The target is bacterial 7,8-dihydroneopterin aldolase, an enzyme of folate biosynthesis.

Target sequence: MPRDLVRLKNMLFHAHHGYWDEERRVGQRFEVDVELFLDVKKAAASDHIRDTIDLYKVYQSVERVVTRKQFKLVETLAEAIAATLLKKFPITEVNVCVRKPNSPVPGICDGIEVEIYRDKAGDAR

Starting antibody Fv: VH: EVQLVESGGGLVQPGGSLRLSCAASGFTRSSAYMHWVRQAPGKGLEWVASINTNNGNTYYADSVKGRFTISADTSKNTAYLQMNSLRAEDTAVYYCARFEYKRGGRLNSYWGQGTLVTVSS VL: DIQMTQSPSSLSASVGDRVTITCRASQSIYNALAWYQQKPGKAPKLLIYSASKLKSGVPSRFSGSRSGTDFTLTISSLQPEDFATYYCQQDLTPYLTFGQGTKVEIK

In silico complex, binder last:
Amino acid sequence: MPRDLVRLKNMLFHAHHGYWDEERRVGQRFEVDVELFLDVKKAAASDHIRDTIDLYKVYQSVERVVTRKQFKLVETLAEAIAATLLKKFPITEVNVCVRKPNSPVPGICDGIEVEIYRDKAGDAR
Amino acid sequence: EVQLVESGGGLVQPGGSLRLSCAASGFTRSSAYMHWVRQAPGKGLEWVASINTNNGNTYYADSVKGRFTISADTSKNTAYLQMNSLRAEDTAVYYCARFEYKRGGRLNSYWGQGTLVTVSS
Amino acid sequence: DIQMTQSPSSLSASVGDRVTITCRASQSIYNALAWYQQKPGKAPKLLIYSASKLKSGVPSRFSGSRSGTDFTLTISSLQPEDFATYYCQQDLTPYLTFGQGTKVEIK
């Protein structure tokens, strides 16, 4: 079944996540997409900003996790973003995609991408 | 249309000060970063300073650290470079730049036309 | 700090020649490398990003490659309009680092 969502696309940050010490010391660009699942009918019916979420605060929450924390794994970063958004905003589900477009993966590729889906029941996995 | 316009260049004596401005217009998407890059006559490009306009973090080349200050006024879409204790080796055309990124890399780089700073007795 | 060492500083070539310019990073920057073309009195123009990706509108005779910390810009068949100075630039960090530049002269 289709679900209503709001998406922030390709948020760009310089941050110091990575398995290798040099990655964490030097940092690199990270790309983040988030999809926030919420019922948009109330905001659409009322046309009131108070009936939807503040997307600037969503951006700021993502930025804070990405830039103020340091993780070894991209998976851990994605989990931290998802957990933060589910805690702070009135959403039921979130999809988080994190990319390292300049990743040191051996061979020829366009980088690393981790995508996760979490809901409030996702804590029970 | 995307445009960056530098201003504030001119002739100044060693030890003097100048303030450069970079006015941005026409951007529908933006990197958080504004950059100053200089080019001495007949020489290569040299990065000078950068600012993240979202969080205010600043970065400086060793050659200007302690003498130059980068700042931004986001309400005016303008970045500034305060240059103090100027030296002859600071003589250059000063460019401001912004880079536009899309998924997987840099899509565009935007540069102003440059403003000339001459430090001479 | 990341330093970029570019060579040669200048070269002369004939129309139709294959031209190769190299740039070495002082440490790993992965594929975070851009190539610029600059003509006299003009601001730099982006040619290649992410080491090997051609910017839209740039002729296919330009190509970029990476081997470890070594990066190469190649012009497969030099044209008269390719007379310019070329710069590499690392794009890994918020601070930027440029190579010293390579002046390409056409006779």

The site spans strands bearing Leu12, His14, Arg29 and Glu31, helical residues such as Glu22, and the loop around Asn102. Antibody residues are marked HC (heavy chain) or LC (light chain) and numbered sequentially along each chain; unmarked residues are the target's. All structures and binding outcomes here are computed, not measured. Each variant is built on, and compared with, the best design so far, called the incumbent.

Problem: What happens when HC tyrosine 101 to arginine and HC glycine 104 to aspartate (CDR-H3) join LC glutamine 27 to aspartate (CDR-L1)?

Solution: The variant ranks far worse and cannot be placed reliably. Originally, HC Tyr101 rests against Leu12 and Arg29, the HC Gly104 backbone hydrogen-bonds to Glu31, and LC Gln27 to Glu22. Each substitution puts a charge near a like charge, so repulsion is plausible, though none can be singled out.

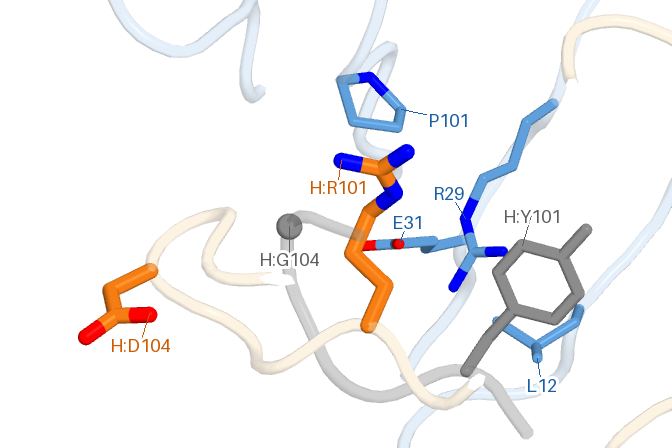
HC tyrosine 101 to arginine and HC glycine 104 to aspartate near Leu12, Arg29 and Glu31, with old side chains gray, new ones orange and target residues blue. Only one of the repeated predictions is pictured each time, with dashes for its possible hydrogen bonds; some don't hold up in repeat predictions, and the text doesn't count them.

Problem: How does HC tyrosine 101 to aspartate fare alone?

Solution: A weaker binder is expected, with no dependable pose. Aspartate complements the charge of Arg29, but probably cannot replace a broad ring lying against that side chain and Leu12.

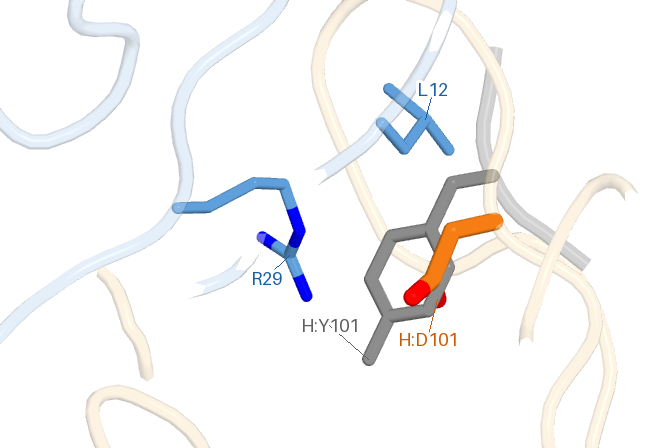
HC tyrosine 101 to aspartate, with Leu12 and Arg29.

Problem: What does LC lysine 55 to glutamine, in CDR-L2, do?

Solution: It ranks better and becomes the incumbent. Neither side chain touches the target consistently, so the effect is presumably indirect. Elsewhere, HC Asn55 gains a hydrogen bond to Glu63 and the HC Gly105 backbone gains one to Glu31, while HC Asn54 loses its bond to Tyr59 and LC Leu92 leaves Val26.

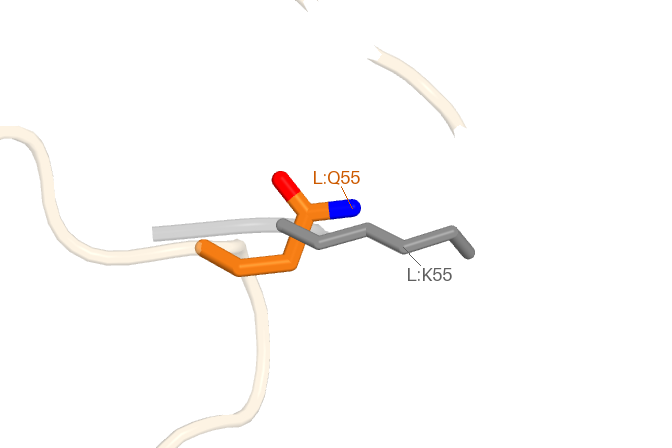
LC lysine 55 to glutamine, with no target residue near enough to draw.

Problem: How does HC tyrosine 101 to isoleucine compare?

Solution: It is predicted to destabilize the complex greatly, and no pose is convincing. In the incumbent, the tyrosine packs against Leu12 and Arg29, hydrogen-bonds to Arg29, and reaches Asn10 through its backbone. Isoleucine lacks both ring and hydroxyl, suggesting that hydrophobicity alone is insufficient.

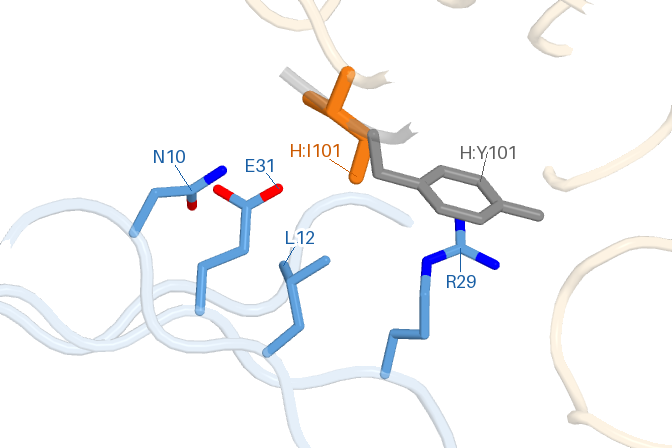
HC tyrosine 101 to isoleucine, overlaid on the earlier pose near Asn10, Leu12 and Arg29.

Problem: What follows from LC proline 94 to arginine, in CDR-L3?

Solution: The variant ranks far worse, and its placement is uncertain. The proline sits against His14. A long, charged replacement may both spoil that fit and loosen a loop that proline stiffens.

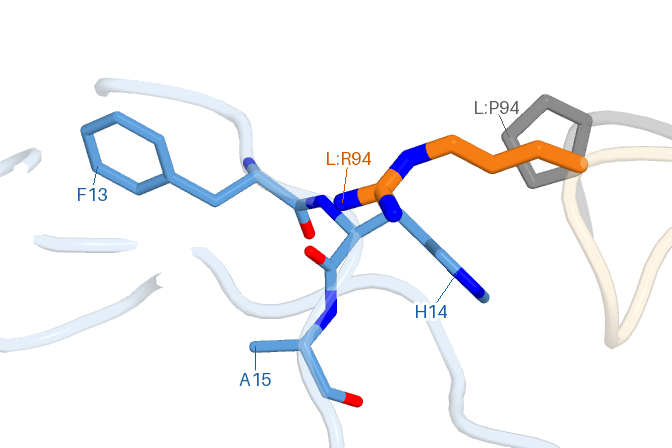
LC proline 94 to arginine, overlaid on the earlier pose beside His14.

Problem: What comes of pairing HC arginine 29 to tyrosine (CDR-H1) with HC asparagine 52 to phenylalanine (CDR-H2)?

Solution: A stronger binder is expected, and both substitutions carry forward. HC Tyr29 grazes Asn10, where the arginine made no lasting contact. HC Phe52 trades a hydrogen bond with the Leu12 backbone for packing against that residue, although HC Tyr101 loses its own Leu12 contact and HC Arg103 its salt bridge to Glu113. Covering a leucine with a nonpolar ring could help, but neither substitution is tested alone.

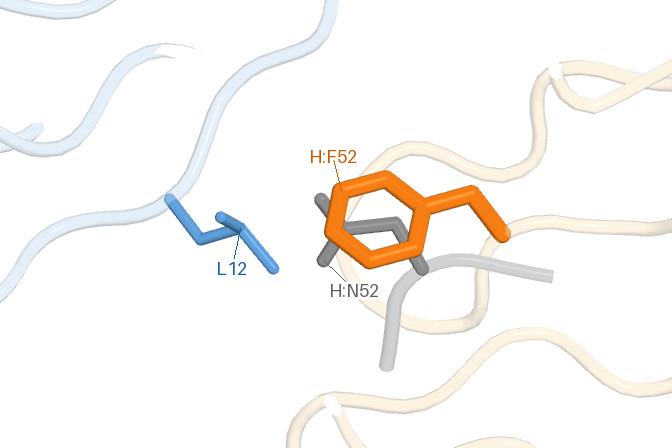
HC asparagine 52 to phenylalanine, with Leu12.

Problem: How do LC leucine 92 to alanine and LC proline 94 to isoleucine perform together in CDR-L3?

Solution: They rank far worse, leaving no trustworthy pose. The leucine packs against Gln28 and the proline against His14. Shortening one and removing the other's ring may undo the loop's fit; their separate effects are unknown.

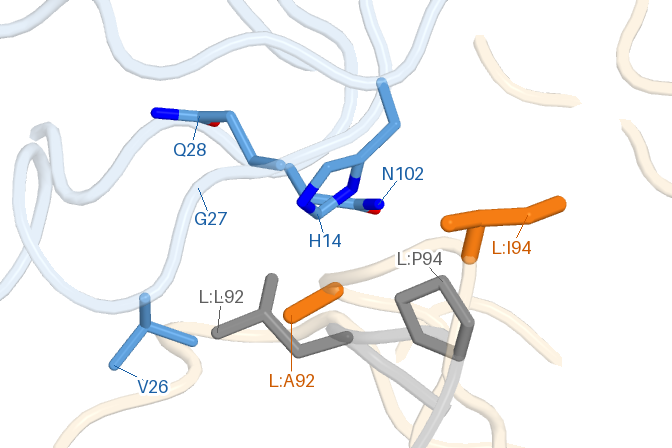
LC leucine 92 to alanine and LC proline 94 to isoleucine, near His14, Val26 and Gln28.

Problem: What is the effect of HC glycine 104 to alanine?

Solution: The ranking is essentially unchanged, so the incumbent stays. The hydrogen bond to Glu31 survives, as suits a bond made by the backbone, and HC Tyr101 regains Leu12. There appears to be room for a methyl group.

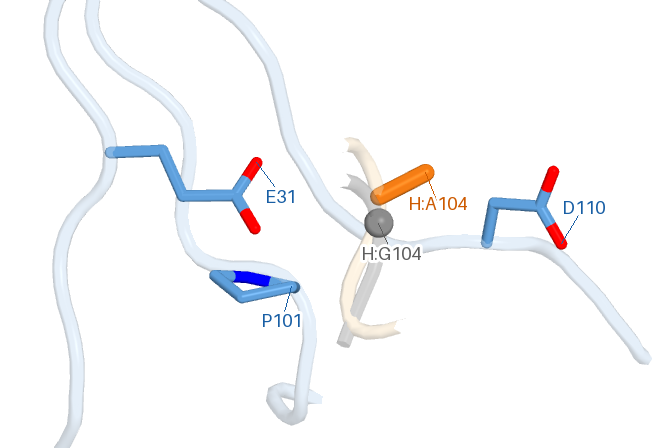
HC glycine 104 to alanine, with Glu31, Pro101 and Asp110.

Problem: What happens with HC phenylalanine 52 to tryptophan, HC asparagine 55 to serine and HC tyrosine 101 to arginine combined?

Solution: A much weaker binder is predicted, with no reliable placement. The incumbent's residues contact Leu12, Glu63 (lightly) and Arg29, respectively. Arginine facing Arg29 is again suspect, but the bulkier tryptophan or shorter serine could contribute.

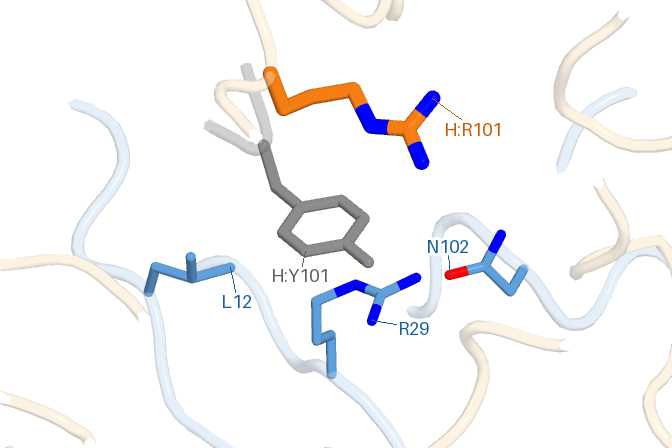
HC tyrosine 101 to arginine, overlaid on the earlier pose near Leu12, Arg29 and Asn102.

Problem: How does the incumbent respond to HC asparagine 54 to aspartate, LC leucine 92 to isoleucine and LC threonine 93 to serine?

Solution: The variant ranks far worse, and its pose is unresolved. HC Asn54 had brushed Tyr59, while LC Leu92 lay against Gln28 and LC Thr93 against His14 and Val26. Altered branching and a lost methyl may disturb close packing, though the added charge cannot be excluded.

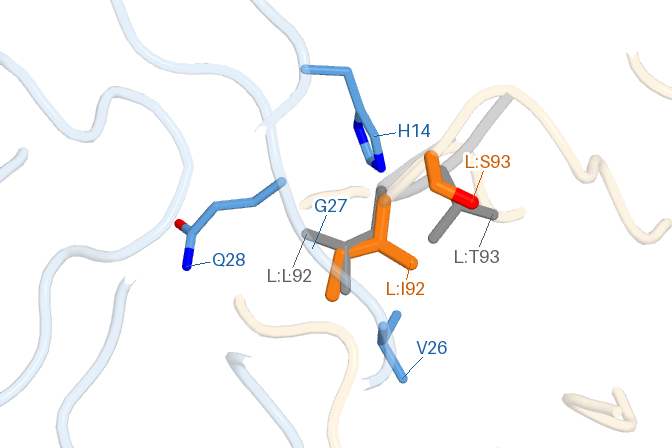
LC leucine 92 to isoleucine and LC threonine 93 to serine, overlaid on the earlier pose near His14, Val26 and Gln28.

Problem: What does HC serine 31 to asparagine, in CDR-H1, do?

Solution: It is predicted to stabilize the complex and is kept. Serine had no persistent contact, whereas asparagine hydrogen-bonds to the Asn10 backbone and packs against Leu12. The longer amide apparently spans a gap that serine cannot.

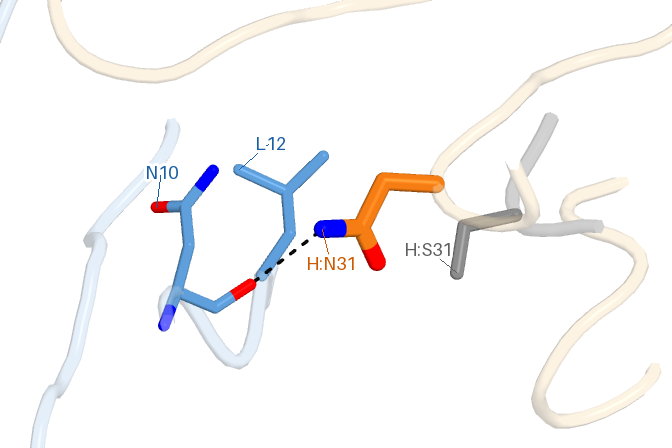
HC serine 31 to asparagine, with Asn10 and Leu12.

Problem: How does HC glycine 105 to lysine, in CDR-H3, fare?

Solution: It ranks worse. Lysine finds no stable partner despite the nearby acid, and this position's backbone bond to Glu31 disappears, with HC Arg103 making one instead. LC Asn31 and LC Ala32 also lose contacts with Asn102, suggesting that the long side chain shifts the fit.

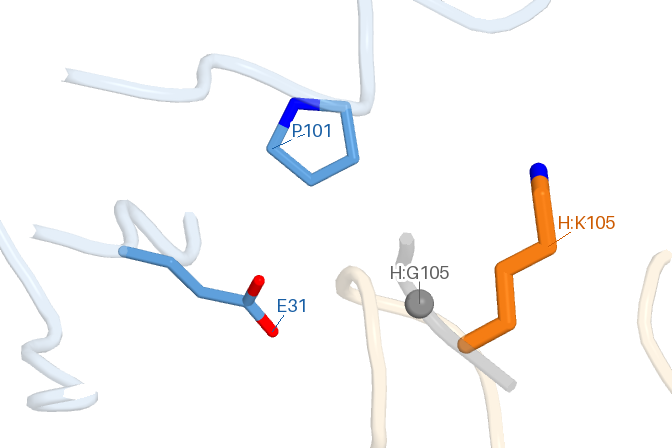
HC glycine 105 to lysine, with Glu31 and Pro101.

Problem: What results from HC tyrosine 101 to glutamate?

Solution: The variant is expected to be a far weaker binder. Glutamate forms a salt bridge with Arg29 and touches Leu12, but HC Asn31 loses its Leu12 packing, HC Gly105 its bond to Glu31, and LC Asn31 its bond to Asn102. As with aspartate, opposite charge seems a poor replacement for the ring.

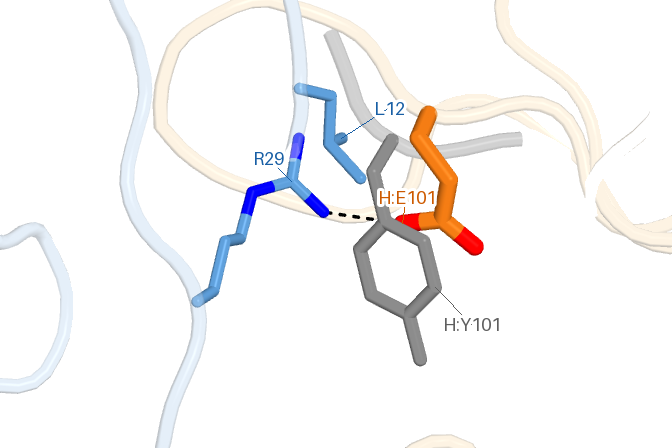
HC tyrosine 101 to glutamate, with Leu12 and Arg29.

Problem: What comes of HC glycine 104 to asparagine, LC alanine 32 to glycine (CDR-L1) and LC tyrosine 95 to tryptophan (CDR-L3)?

Solution: The variant ranks better and takes over as incumbent. HC Asn104 keeps the backbone bond to Glu31, LC Gly32 touches Asn102 more lightly than alanine did, and LC Trp95 skims His14 and Val26, which the tyrosine did not steadily reach. LC Tyr30 and LC Asn31 give up some contact with Asn102. These shifts do not clearly explain the gain or assign it to one substitution.

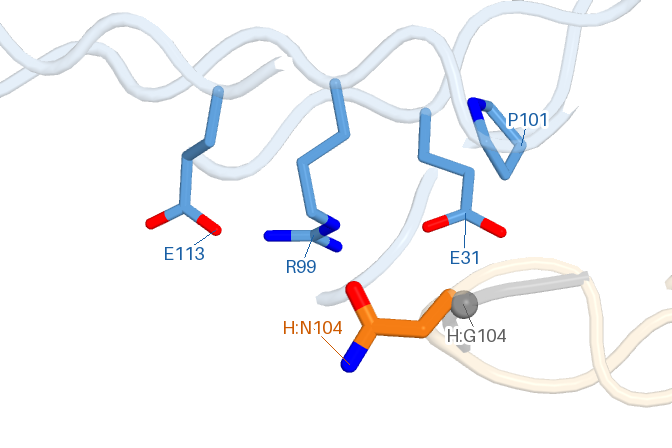
HC glycine 104 to asparagine, with Glu31, Arg99, Pro101 and Glu113.

Problem: How does HC glycine 105 to tryptophan compare?

Solution: It is predicted to destabilize the complex. Tryptophan keeps the backbone bond to Glu31, adds one to the Arg29 backbone, and packs against Glu31, Arg99, Lys100 and Pro101. However, LC Asn31 loses Asn102 and LC Tyr30 loses Ser103. As with lysine, bulk may displace neighboring loops, so added contacts need not help.

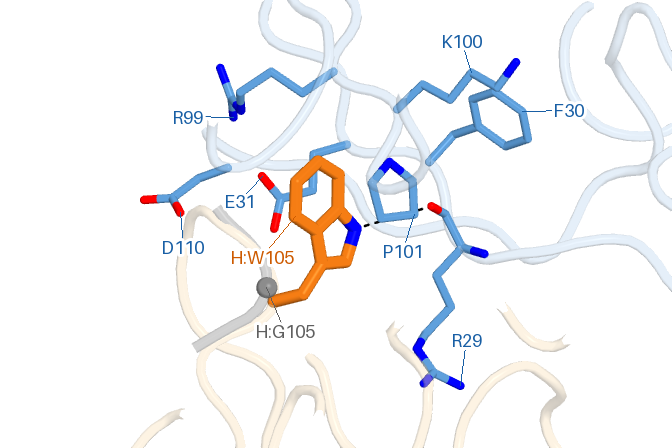
HC glycine 105 to tryptophan, with Arg29, Glu31, Arg99, Lys100 and Pro101.

Problem: And HC glycine 105 to serine?

Solution: It ranks about level with the incumbent and is not adopted. Serine retains the Glu31 bond, hydrogen-bonds to Arg29 and touches Pro101, while HC Arg103 regains its salt bridge to Glu113. LC Asn31 again loses Asn102, so that loss alone cannot explain the other results here. A small side chain seems tolerable, with gains and losses balancing.

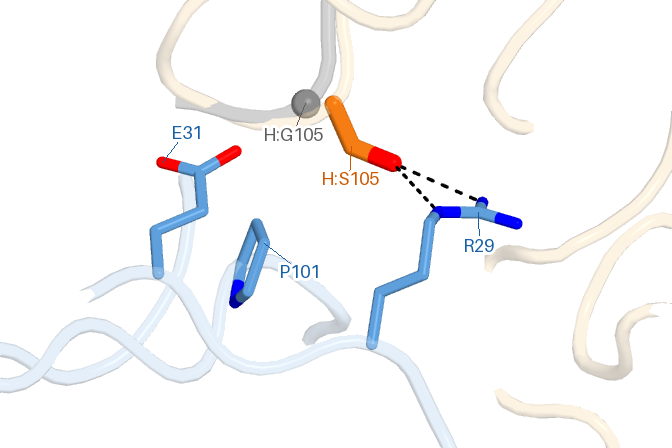
HC glycine 105 to serine, with Arg29, Glu31 and Pro101.

Problem: What follows from HC tyrosine 101 to serine with LC leucine 92 to histidine?

Solution: The pair ranks far worse and yields no credible pose. Serine removes the ring lying against Leu12 and Arg29, while histidine puts a polar ring where leucine meets Gln28 and Asn102. Either could be responsible.

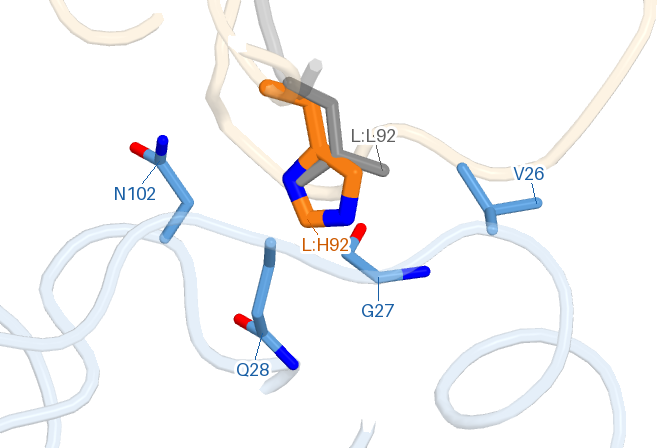
LC leucine 92 to histidine, with Val26, Gln28 and Asn102.

The best design overall ranks far better than the start and has a confidently predicted interface. It carries HC Tyr29, HC Asn31, HC Phe52, HC Asn104, LC Gly32, LC Gln55 and LC Trp95.

Final sequence: VH: EVQLVESGGGLVQPGGSLRLSCAASGFTYSNAYMHWVRQAPGKGLEWVASIFTNNGNTYYADSVKGRFTISADTSKNTAYLQMNSLRAEDTAVYYCARFEYKRNGRLNSYWGQGTLVTVSS VL: DIQMTQSPSSLSASVGDRVTITCRASQSIYNGLAWYQQKPGKAPKLLIYSASKLQSGVPSRFSGSRSGTDFTLTISSLQPEDFATYYCQQDLTPWLTFGQGTKVEIK

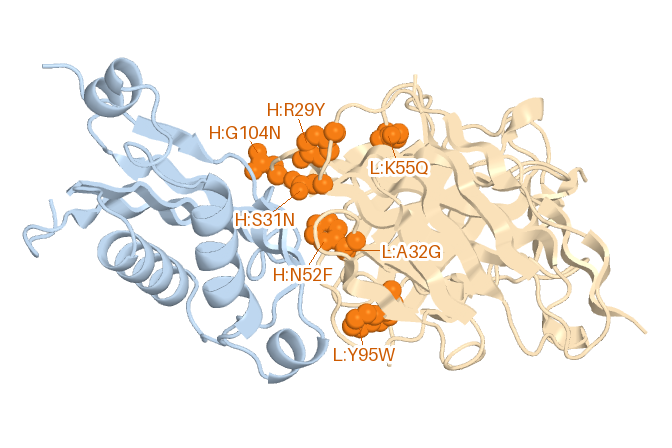
The whole final complex, with the target pale blue, the antibody pale orange and side chains that differ from the start as orange spheres.

The predictions favor aromatic cover for Leu12 and Arg29, from HC Phe52 and especially HC Tyr101, with HC Asn31 and HC Tyr29 hydrogen-bonding to Asn10. Glu31 is held by the backbone of HC 104, which accepts glycine, alanine or asparagine, and HC 105, which suits glycine or serine. LC Leu92, LC Thr93 and LC Pro94 supply close packing across His14, Val26 and Gln28, although only the proline is tested alone. Salt bridges from LC Asp91 to Arg29 and LC Lys53 to Asp110 persist but are never probed. The models argue against replacing HC Tyr101, even with an acid that pairs with Arg29, against large side chains at HC 105, and against reshaping LC 92 to 94.